Our target was the glutathione binding-like protein from Vibrio, possibly just one domain of it.

The target's sequence: ASELVRTALEQAKVEMWHRVVEFQGLYAGFQAFRNISGIYKDRENCIVEWGYESRNRVGAFLPILDERLSESEYLATDAFTIVDITAYIFIEFAENALELTVLKDYSNIARWFKSVEQRPSFHRGA

The starting binder, a 68-residue minibinder: MSEFEEFADEFSSIAKKKGKNAEKIARMLMNLLEDAEEYPDEEEAFRVFETAVTMREMYLEKKERKNS

The predicted pose of the binder on its target:
Amino acid sequence: ASELVRTALEQAKVEMWHRVVEFQGLYAGFQAFRNISGIYKDRENCIVEWGYESRNRVGAFLPILDERLSESEYLATDAFTIVDITAYIFIEFAENALELTVLKDYSNIARWFKSVEQRPSFHRGA
Amino acid sequence: MSEFEEFADEFSSIAKKKGKNAEKIARMLMNLLEDAEEYPDEEEAFRVFETAVTMREMYLEKKERKNS
């Protein structure tokens, strides 16, 4: 296949995984937290049952993410991309804000999460 | 001033207004974006930044309520 075909396929993987992480990770996590915690109760109608359902959906997404990371060093491709940045934010939130035991329960996510934190760029200027 | 420098200045300004945790996340994001194989457009980078800051602030708010 031509280099243009390979580039388009890799771009499609990046676009696909970025949307997947945004909707099944970040959006679901955000819905879970805001509805359970009531942080925006003064300006929106919080629906606790939807919060818990959203948290369940986050939980169902985690094994999909873990399996993907068992097949690839980084989430979208074998290279570090913006998708890993977005996914890192999601996992940190799930672990700390949603009180899910992600890093304990999912070894491939845990390995990948640590590898992002160990990048020299992660700590530069800290 | 280049477009990237204008982006970086705007990014830093927003982060400083939000506080030290936002500033820390912004520095981490800028460093990681430089490292990424795909160069995101500015709109995508801003969405990632805003998401990171928002979710971190939500987490910190929960932590403060738990401690009070």

Everything you'll hear, structures and outcomes alike, was computed; nothing was measured in an assay, so whether any of these designs really binds is unknown.

Round one was p.Arg27Thr, on the binder's second helix. The variant's affinity for the target was estimated to be close to that of the starting design, our first running best, which therefore stayed. Arg27 had only grazed the target's Gly125, while Thr27 rested on it more firmly. Perhaps a small contact with a glycine simply had little to offer.

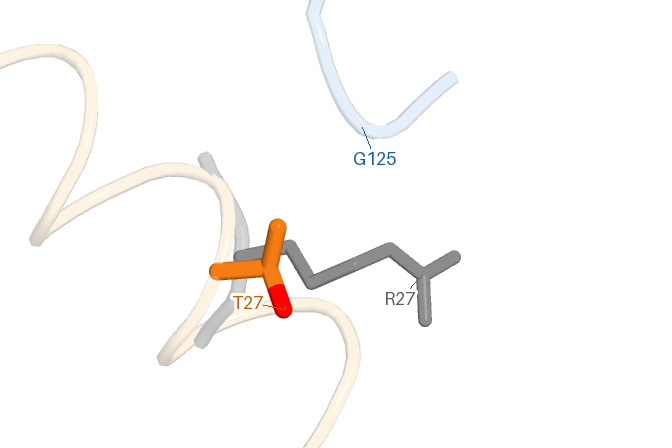
p.Arg27Thr at the interface, with the old side chain in gray, the new one in orange and the target's Gly125 in blue. Dashes in these pictures mark polar contacts in a single prediction; the description keeps to bonds found in a majority of the models.

Round two paired p.Glu44Asp with p.Arg65Lys, both on the binder's third helix. The computed verdict was neutral for binding, and the running best was kept. Glu44 had packed against the target's His18, hydrogen-bonded to it and formed a salt bridge with the target's Arg19. The shorter Asp44 kept only the packing. Arg65 had lightly touched the target's Ser37, Gly38 and Ile39, and Lys65 held no steady contact. Perhaps these polar contacts contributed little overall.

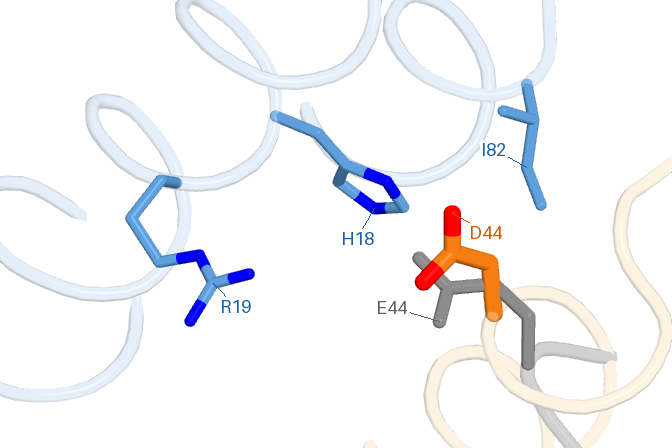
The p.Glu44Asp substitution, with the target's His18, Arg19 and Ile82.

Round three introduced p.Asn31His on the second helix, and what we saw was steady binding, by prediction. The running best did not change. Asn31 had packed on the target's Ser121 and Arg124, and its side chain had hydrogen-bonded to the backbone of Arg124. His31 kept the packing but lost that bond. The binder's Met55 also gained contact with the target's Phe30, which may have offset the loss.

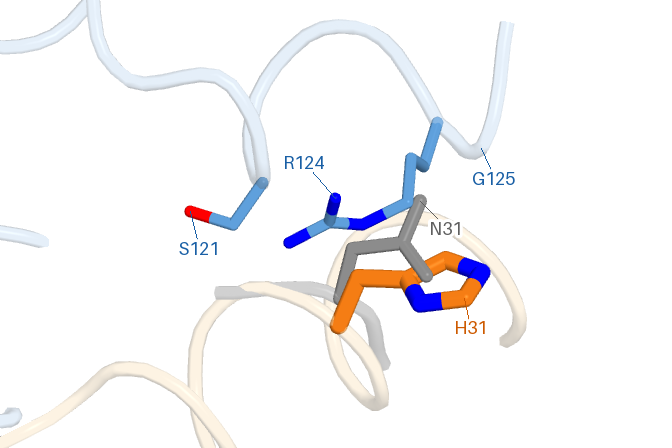
The p.Asn31His substitution, with the target's Ser121, Arg124 and Gly125.

Round four went back to position 27 with p.Arg27Lys. According to the prediction, it made the binder no better or worse at holding the target, so the running best stood. Lys27 made only light contact with the target's Arg124 and Gly125, much as Arg27 had with Gly125 alone. The positive charge was preserved, and with the target's own arginine nearby, there was no obvious attraction to gain.

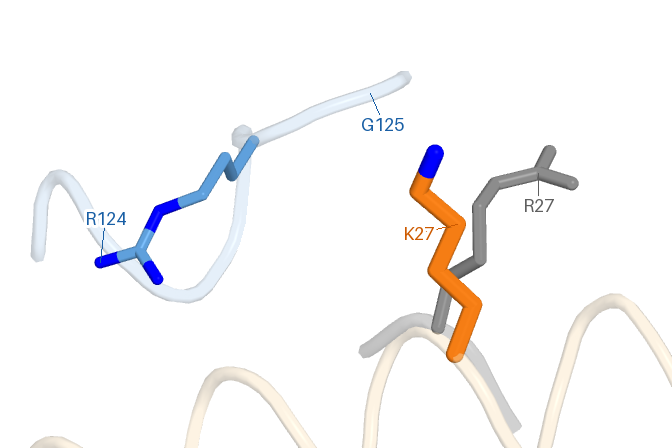
The p.Arg27Lys substitution, with the target's Arg124 and Gly125.

Round five was p.Met58Ala, on the third helix. Compared with the running best, it produced tighter predicted binding, and Ala58 was carried forward. Met58 had packed on the target's Phe30, Phe33 and Arg34; Ala58 kept only Phe30. But its binder neighbors moved in: Thr54 and Met55 now packed on Phe30, and Tyr59 on Phe33. Our inference is that the smaller side chain left room for them.

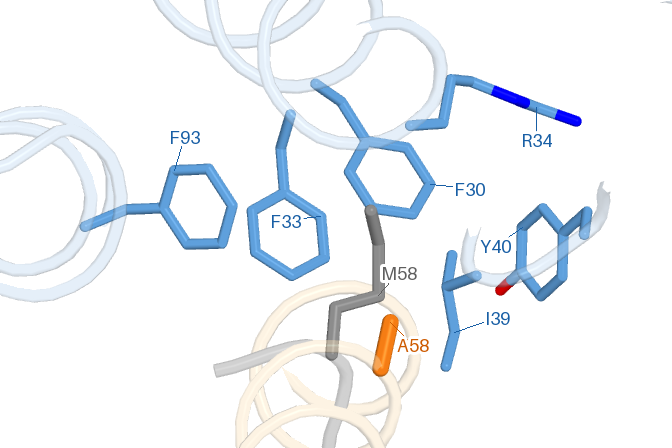
The p.Met58Ala substitution, with the target's Phe30, Phe33, Arg34, Ile39, Tyr40 and Phe93.

In round six, p.Glu44Ser gave a variant whose affinity was estimated to be close to that of the running best, which was retained. Glu44 had hydrogen-bonded to the target's His18 and paired with its Arg19, though it also sat near the like-charged Glu15. Ser44 had no charge and only skimmed His18 and Ile82. Losing the repulsion along with the attraction may explain the even result.

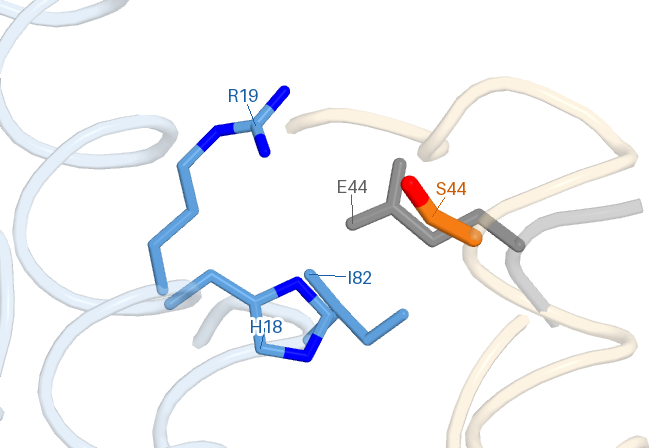
The p.Glu44Ser substitution, with the target's His18, Arg19 and Ile82.

Round seven combined p.Leu32Trp, on the second helix, with p.Thr54Phe, on the third. The predicted verdict was destabilizing for binding, and neither was carried forward. Leu32 had packed on the target's Phe80, Ile85 and Phe122; Trp32 gave up Phe80 and picked up Tyr88. Phe54 kept Thr54's contact with Phe30 and added Tyr40. The extra bulk may have fitted poorly, but the pair can't tell us which substitution was responsible.

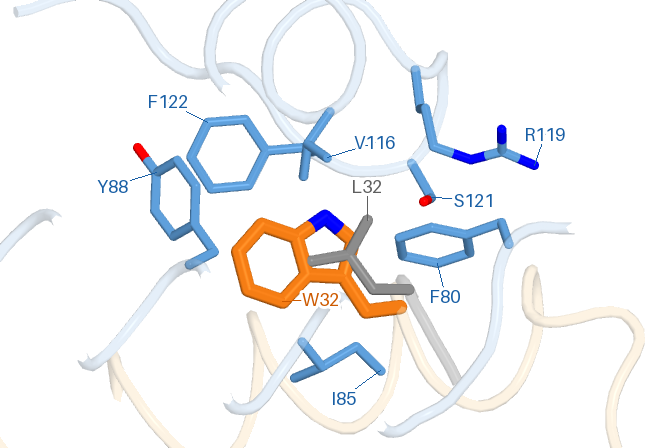
The p.Leu32Trp substitution, with the target's Phe80, Ile85, Tyr88, Val116, Arg119, Ser121 and Phe122.

Round eight introduced p.Leu33Gln, on the second helix, and p.Glu37His, in the loop after it. What we saw was steady predicted binding, with no change to the running best. Leu33 had packed on the target's Ile82 and Ile85. Glu37 had packed on Ala79 and shared a backbone-to-backbone hydrogen bond with Phe80. Neither replacement kept a steady contact. One new touch, from the binder's Lys62 to the target's Ile39, hardly seems enough to balance that, so the contacts leave this result unexplained.

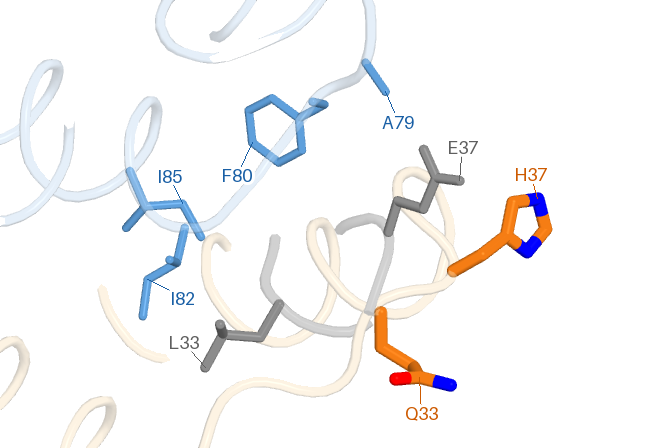
The p.Leu33Gln and p.Glu37His substitutions, with the target's Ala79, Phe80, Ile82 and Ile85.

Round nine took position 33 alone, with p.Leu33Asp. According to the prediction, this made the binder no better or worse at holding the target, and Leu33 remained. Again the packing on Ile82 and Ile85 disappeared, as expected when a charge replaces a greasy side chain. Nearby, though, the binder's Leu29 took up contact with Ile82 and its Met28 with Tyr88, which may have compensated.

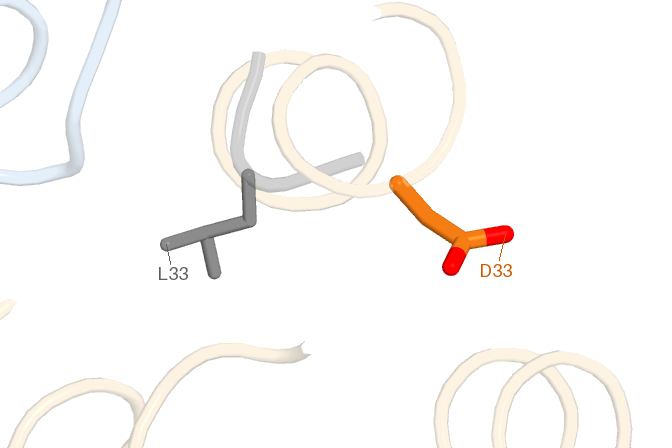
The p.Leu33Asp substitution, with the old binder laid onto the new pose and no target residue close enough to be drawn.

Round ten was p.Val48Phe, on the third helix. Compared with the running best, it produced equivalent predicted binding, so Val48 stayed. Val48 had packed on the target's Ile82; Phe48 turned up against His18 and Glu22 instead. The binder's own Phe49 then covered Ile82 and Ile85. One greasy contact seems to have been traded for another.

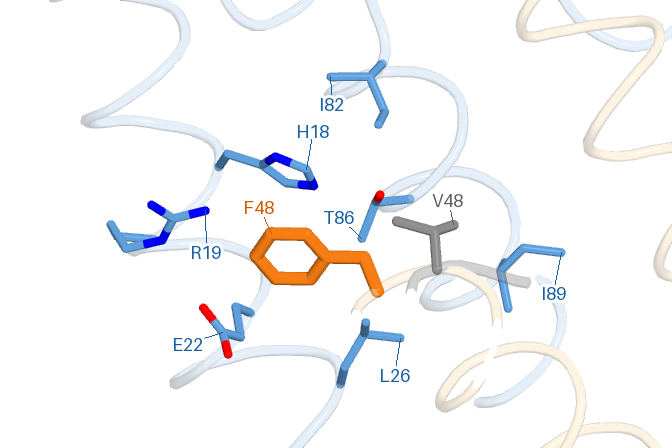
The p.Val48Phe substitution, with the target's His18, Arg19, Glu22, Leu26, Ile82, Thr86 and Ile89.

In round eleven, p.Met28Phe on the second helix gave an affinity estimated to be higher than that of the running best, and Phe28 was carried forward. Both side chains packed on the target's Phe122, so the list of partners barely explains the gain. Our inference is that an aromatic ring suits an aromatic partner better than methionine's flexible chain does. It came out ahead even though neighboring Asn31 lost its packing on Ser121 and its hydrogen bond to that residue's backbone.

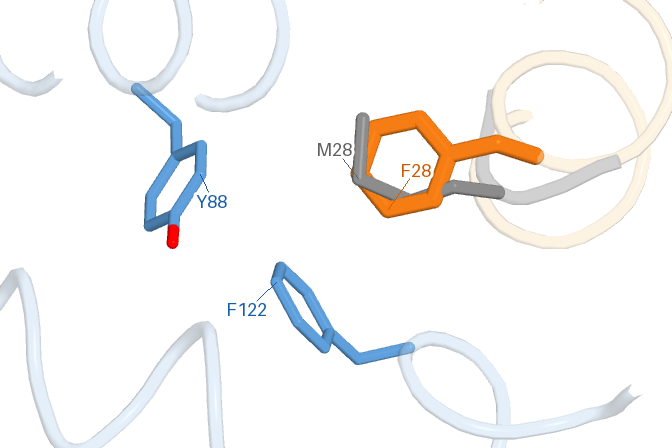
The p.Met28Phe substitution, with the target's Tyr88 and Phe122.

Round twelve joined p.Asn31Ala, on the second helix, to p.Lys62Trp, on the third. The predicted verdict was stabilizing for binding, and both were carried forward. By now Asn31 was only grazing the target's Ser121 and Ala126, and Ala31 touched its surroundings just as lightly. Lys62 had packed on Phe33 and Ser37 and hydrogen-bonded to the backbone of Ser37. Trp62 dropped the bond but kept the packing. A large aromatic surface beside Phe33 may have helped, though the two substitutions were never separated.

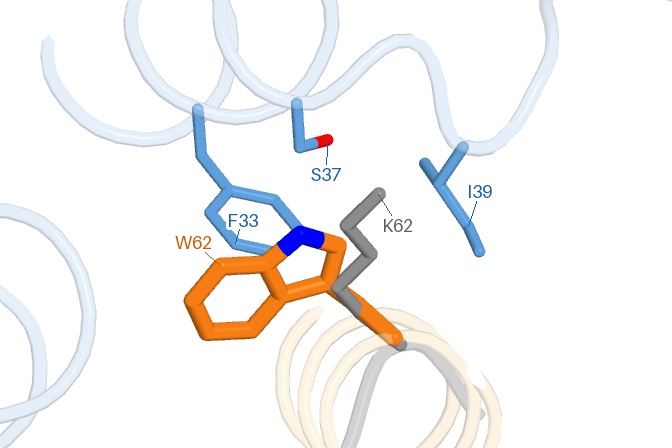
The p.Lys62Trp substitution, with the target's Phe33, Ser37 and Ile39.

Round thirteen introduced p.Leu32Phe, on the second helix, and p.Arg65Leu, on the third. What we saw was looser predicted binding, and the running best was left alone. Phe32 kept all of Leu32's partners on the target, Phe80, Ile85, Ser121 and Phe122, and added Val116. Leu65 only brushed Ile39, where Arg65 had packed. More contact at 32 did not bring a better prediction; crowding is possible, but the pair leaves the cause open.

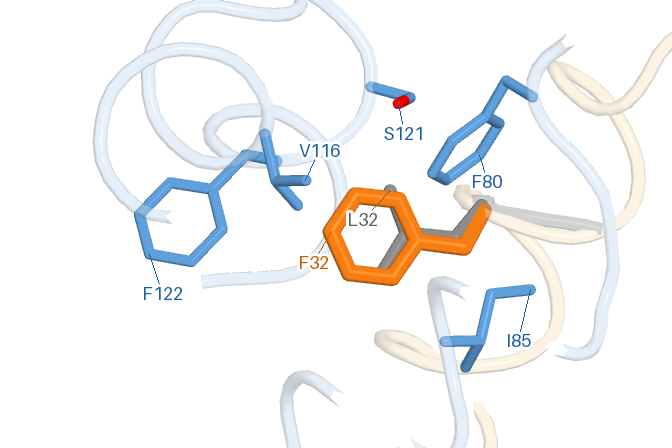
The p.Leu32Phe substitution, with the target's Phe80, Ile85, Val116, Ser121 and Phe122.

Round fourteen was p.Glu38Asp, in the loop between the second and third helices. According to the prediction, it made the binder no better or worse at holding the target, so Glu38 stayed. Glu38 had made no steady contact. Asp38 packed on the target's Thr81, and its side chain hydrogen-bonded to the backbone of Ile82. With the negative charge unchanged, the new contacts may simply have been worth little.

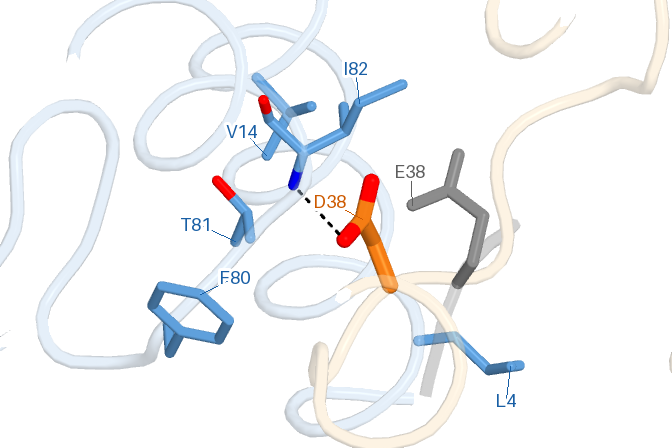
The p.Glu38Asp substitution, with the target's Leu4, Val14, Phe80, Thr81 and Ile82.

Round fifteen paired p.Ile25Phe, on the second helix, with p.Thr54Glu, on the third. Compared with the running best, they produced tighter predicted binding, and both were carried forward. Ile25 had no steady contact, whereas Phe25 packed on the target's Ile89. Glu54 kept Thr54's packing on Phe30 and added a hydrogen bond to Tyr40. A larger greasy side chain and a new polar contact could each have helped; we can't divide the credit.

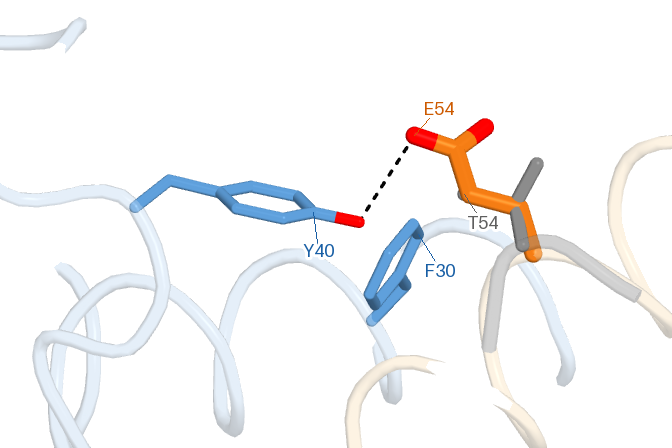
The p.Thr54Glu substitution, with the target's Phe30 and Tyr40.

In round sixteen, p.Phe28Ile gave an affinity estimated to be lower than that of the running best, so Phe28 stayed. Ile28 still packed on the target's Phe122 and even added Gly125 and Ala126. What it lacked was the aromatic ring, which fits the earlier gain over methionine. The binder's Phe25 also lost its contact with Ile89.

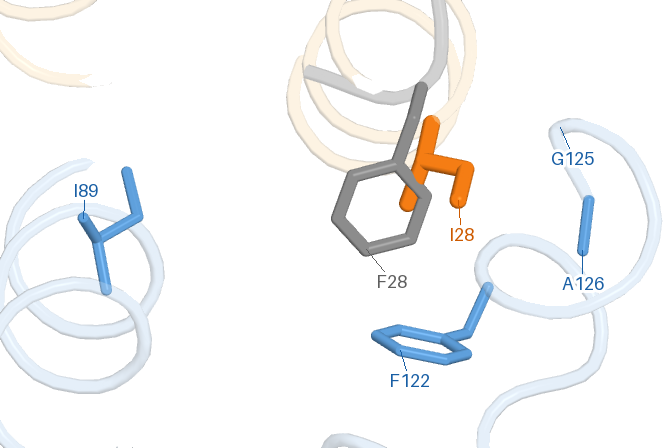
The p.Phe28Ile substitution, with the target's Ile89, Phe122, Gly125 and Ala126.

Round seventeen repeated p.Phe28Ile, now together with p.Ala31Ser. The predicted verdict was destabilizing for binding, and the running best was untouched. Ile28 packed on Phe122, and the side chain of Ser31 gained a hydrogen bond to the backbone of the target's Ser121. That bond evidently did not rescue the variant. The missing ring at 28 remains the likeliest reason, while the effect of Ser31 by itself is unknown.

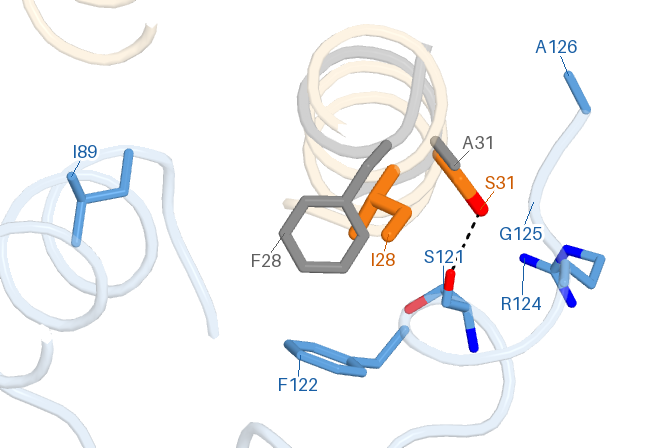
The p.Phe28Ile and p.Ala31Ser substitutions, with the target's Ile89, Ser121, Phe122, Arg124, Gly125 and Ala126.

Round eighteen introduced p.Pro40Phe, in the loop before the third helix, and what we saw was steady predicted binding. Pro40 was retained. Both side chains packed on the target's Ile82, so the larger one found no additional partner. Elsewhere, the binder's Tyr39 gained contact with Val14 as Glu44 lost its packing on His18, a plausible balance.

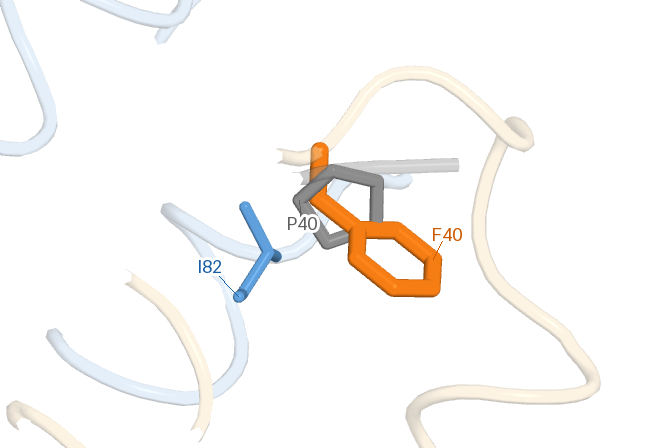
The p.Pro40Phe substitution, with the target's Ile82.

Round nineteen combined p.Phe49Leu and p.Ala52Leu, both on the third helix. According to the prediction, they made the binder no better or worse at holding the target, and neither was adopted. Leu49 kept Phe49's packing on Ile82 but lost Ile85. Leu52 packed on Leu26, Thr86 and Ile89, where Ala52 had barely reached Ile89. Greasy contact lost at one position was perhaps regained at the other.

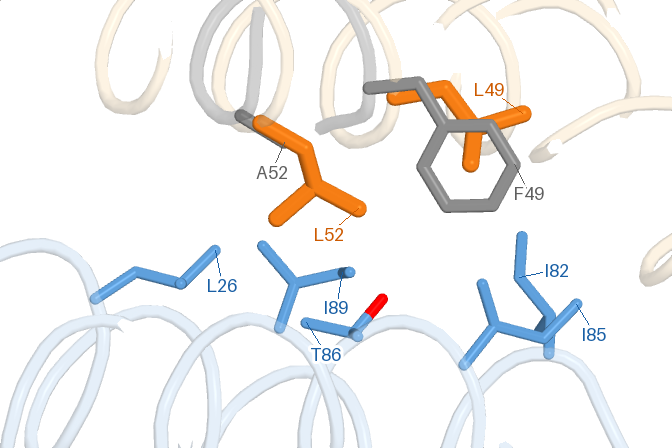
The p.Phe49Leu and p.Ala52Leu substitutions, with the target's Leu26, Ile82, Ile85, Thr86 and Ile89.

That left the round fifteen design as the overall best, predicted to be far better than the start. It carried Phe25, Phe28, Ala31, Glu54, Ala58 and Trp62.

The best design's sequence: MSEFEEFADEFSSIAKKKGKNAEKFARFLMALLEDAEEYPDEEEAFRVFETAVEMREAYLEWKERKNS

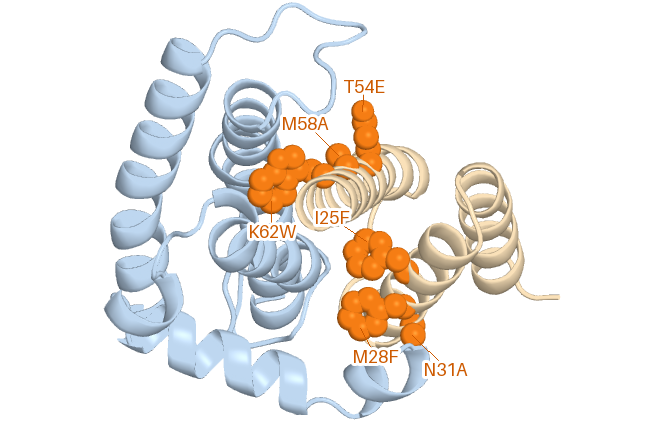
The whole final complex, with the target in pale blue, the binder in pale orange and the side chains that differ from the start as orange spheres.

So what does this target want from a binder? The predictions favor greasy and aromatic side chains along two helices, facing the target's own greasy surface. The clearest position is 28, against Phe122: phenylalanine was favored over both methionine and isoleucine. At 58, beside Phe30, small alanine was favored over methionine. Both of those were tested singly.

Other preferences came in pairs and deserve more caution. Phe25 near Ile89 was favored together with Glu54 near Phe30 and Tyr40, and Trp62 near Phe33 together with Ala31. At 32, leucine looks the safer choice, since tryptophan and phenylalanine each appeared in a losing pair, though neither was tried alone.

Some positions seemed forgiving: 27, 33, 38, 40, 44 and 48 all took at least one single substitution with little predicted change. Even the charged contacts of Glu44 with His18 and Arg19 could be lost without a clear penalty. Asp35, which pairs with the target's Arg119 in the best model, was never varied, so its importance is untested. What the predictions advise against is giving up the ring at 28, or assuming that more bulk or more contacts must mean tighter binding.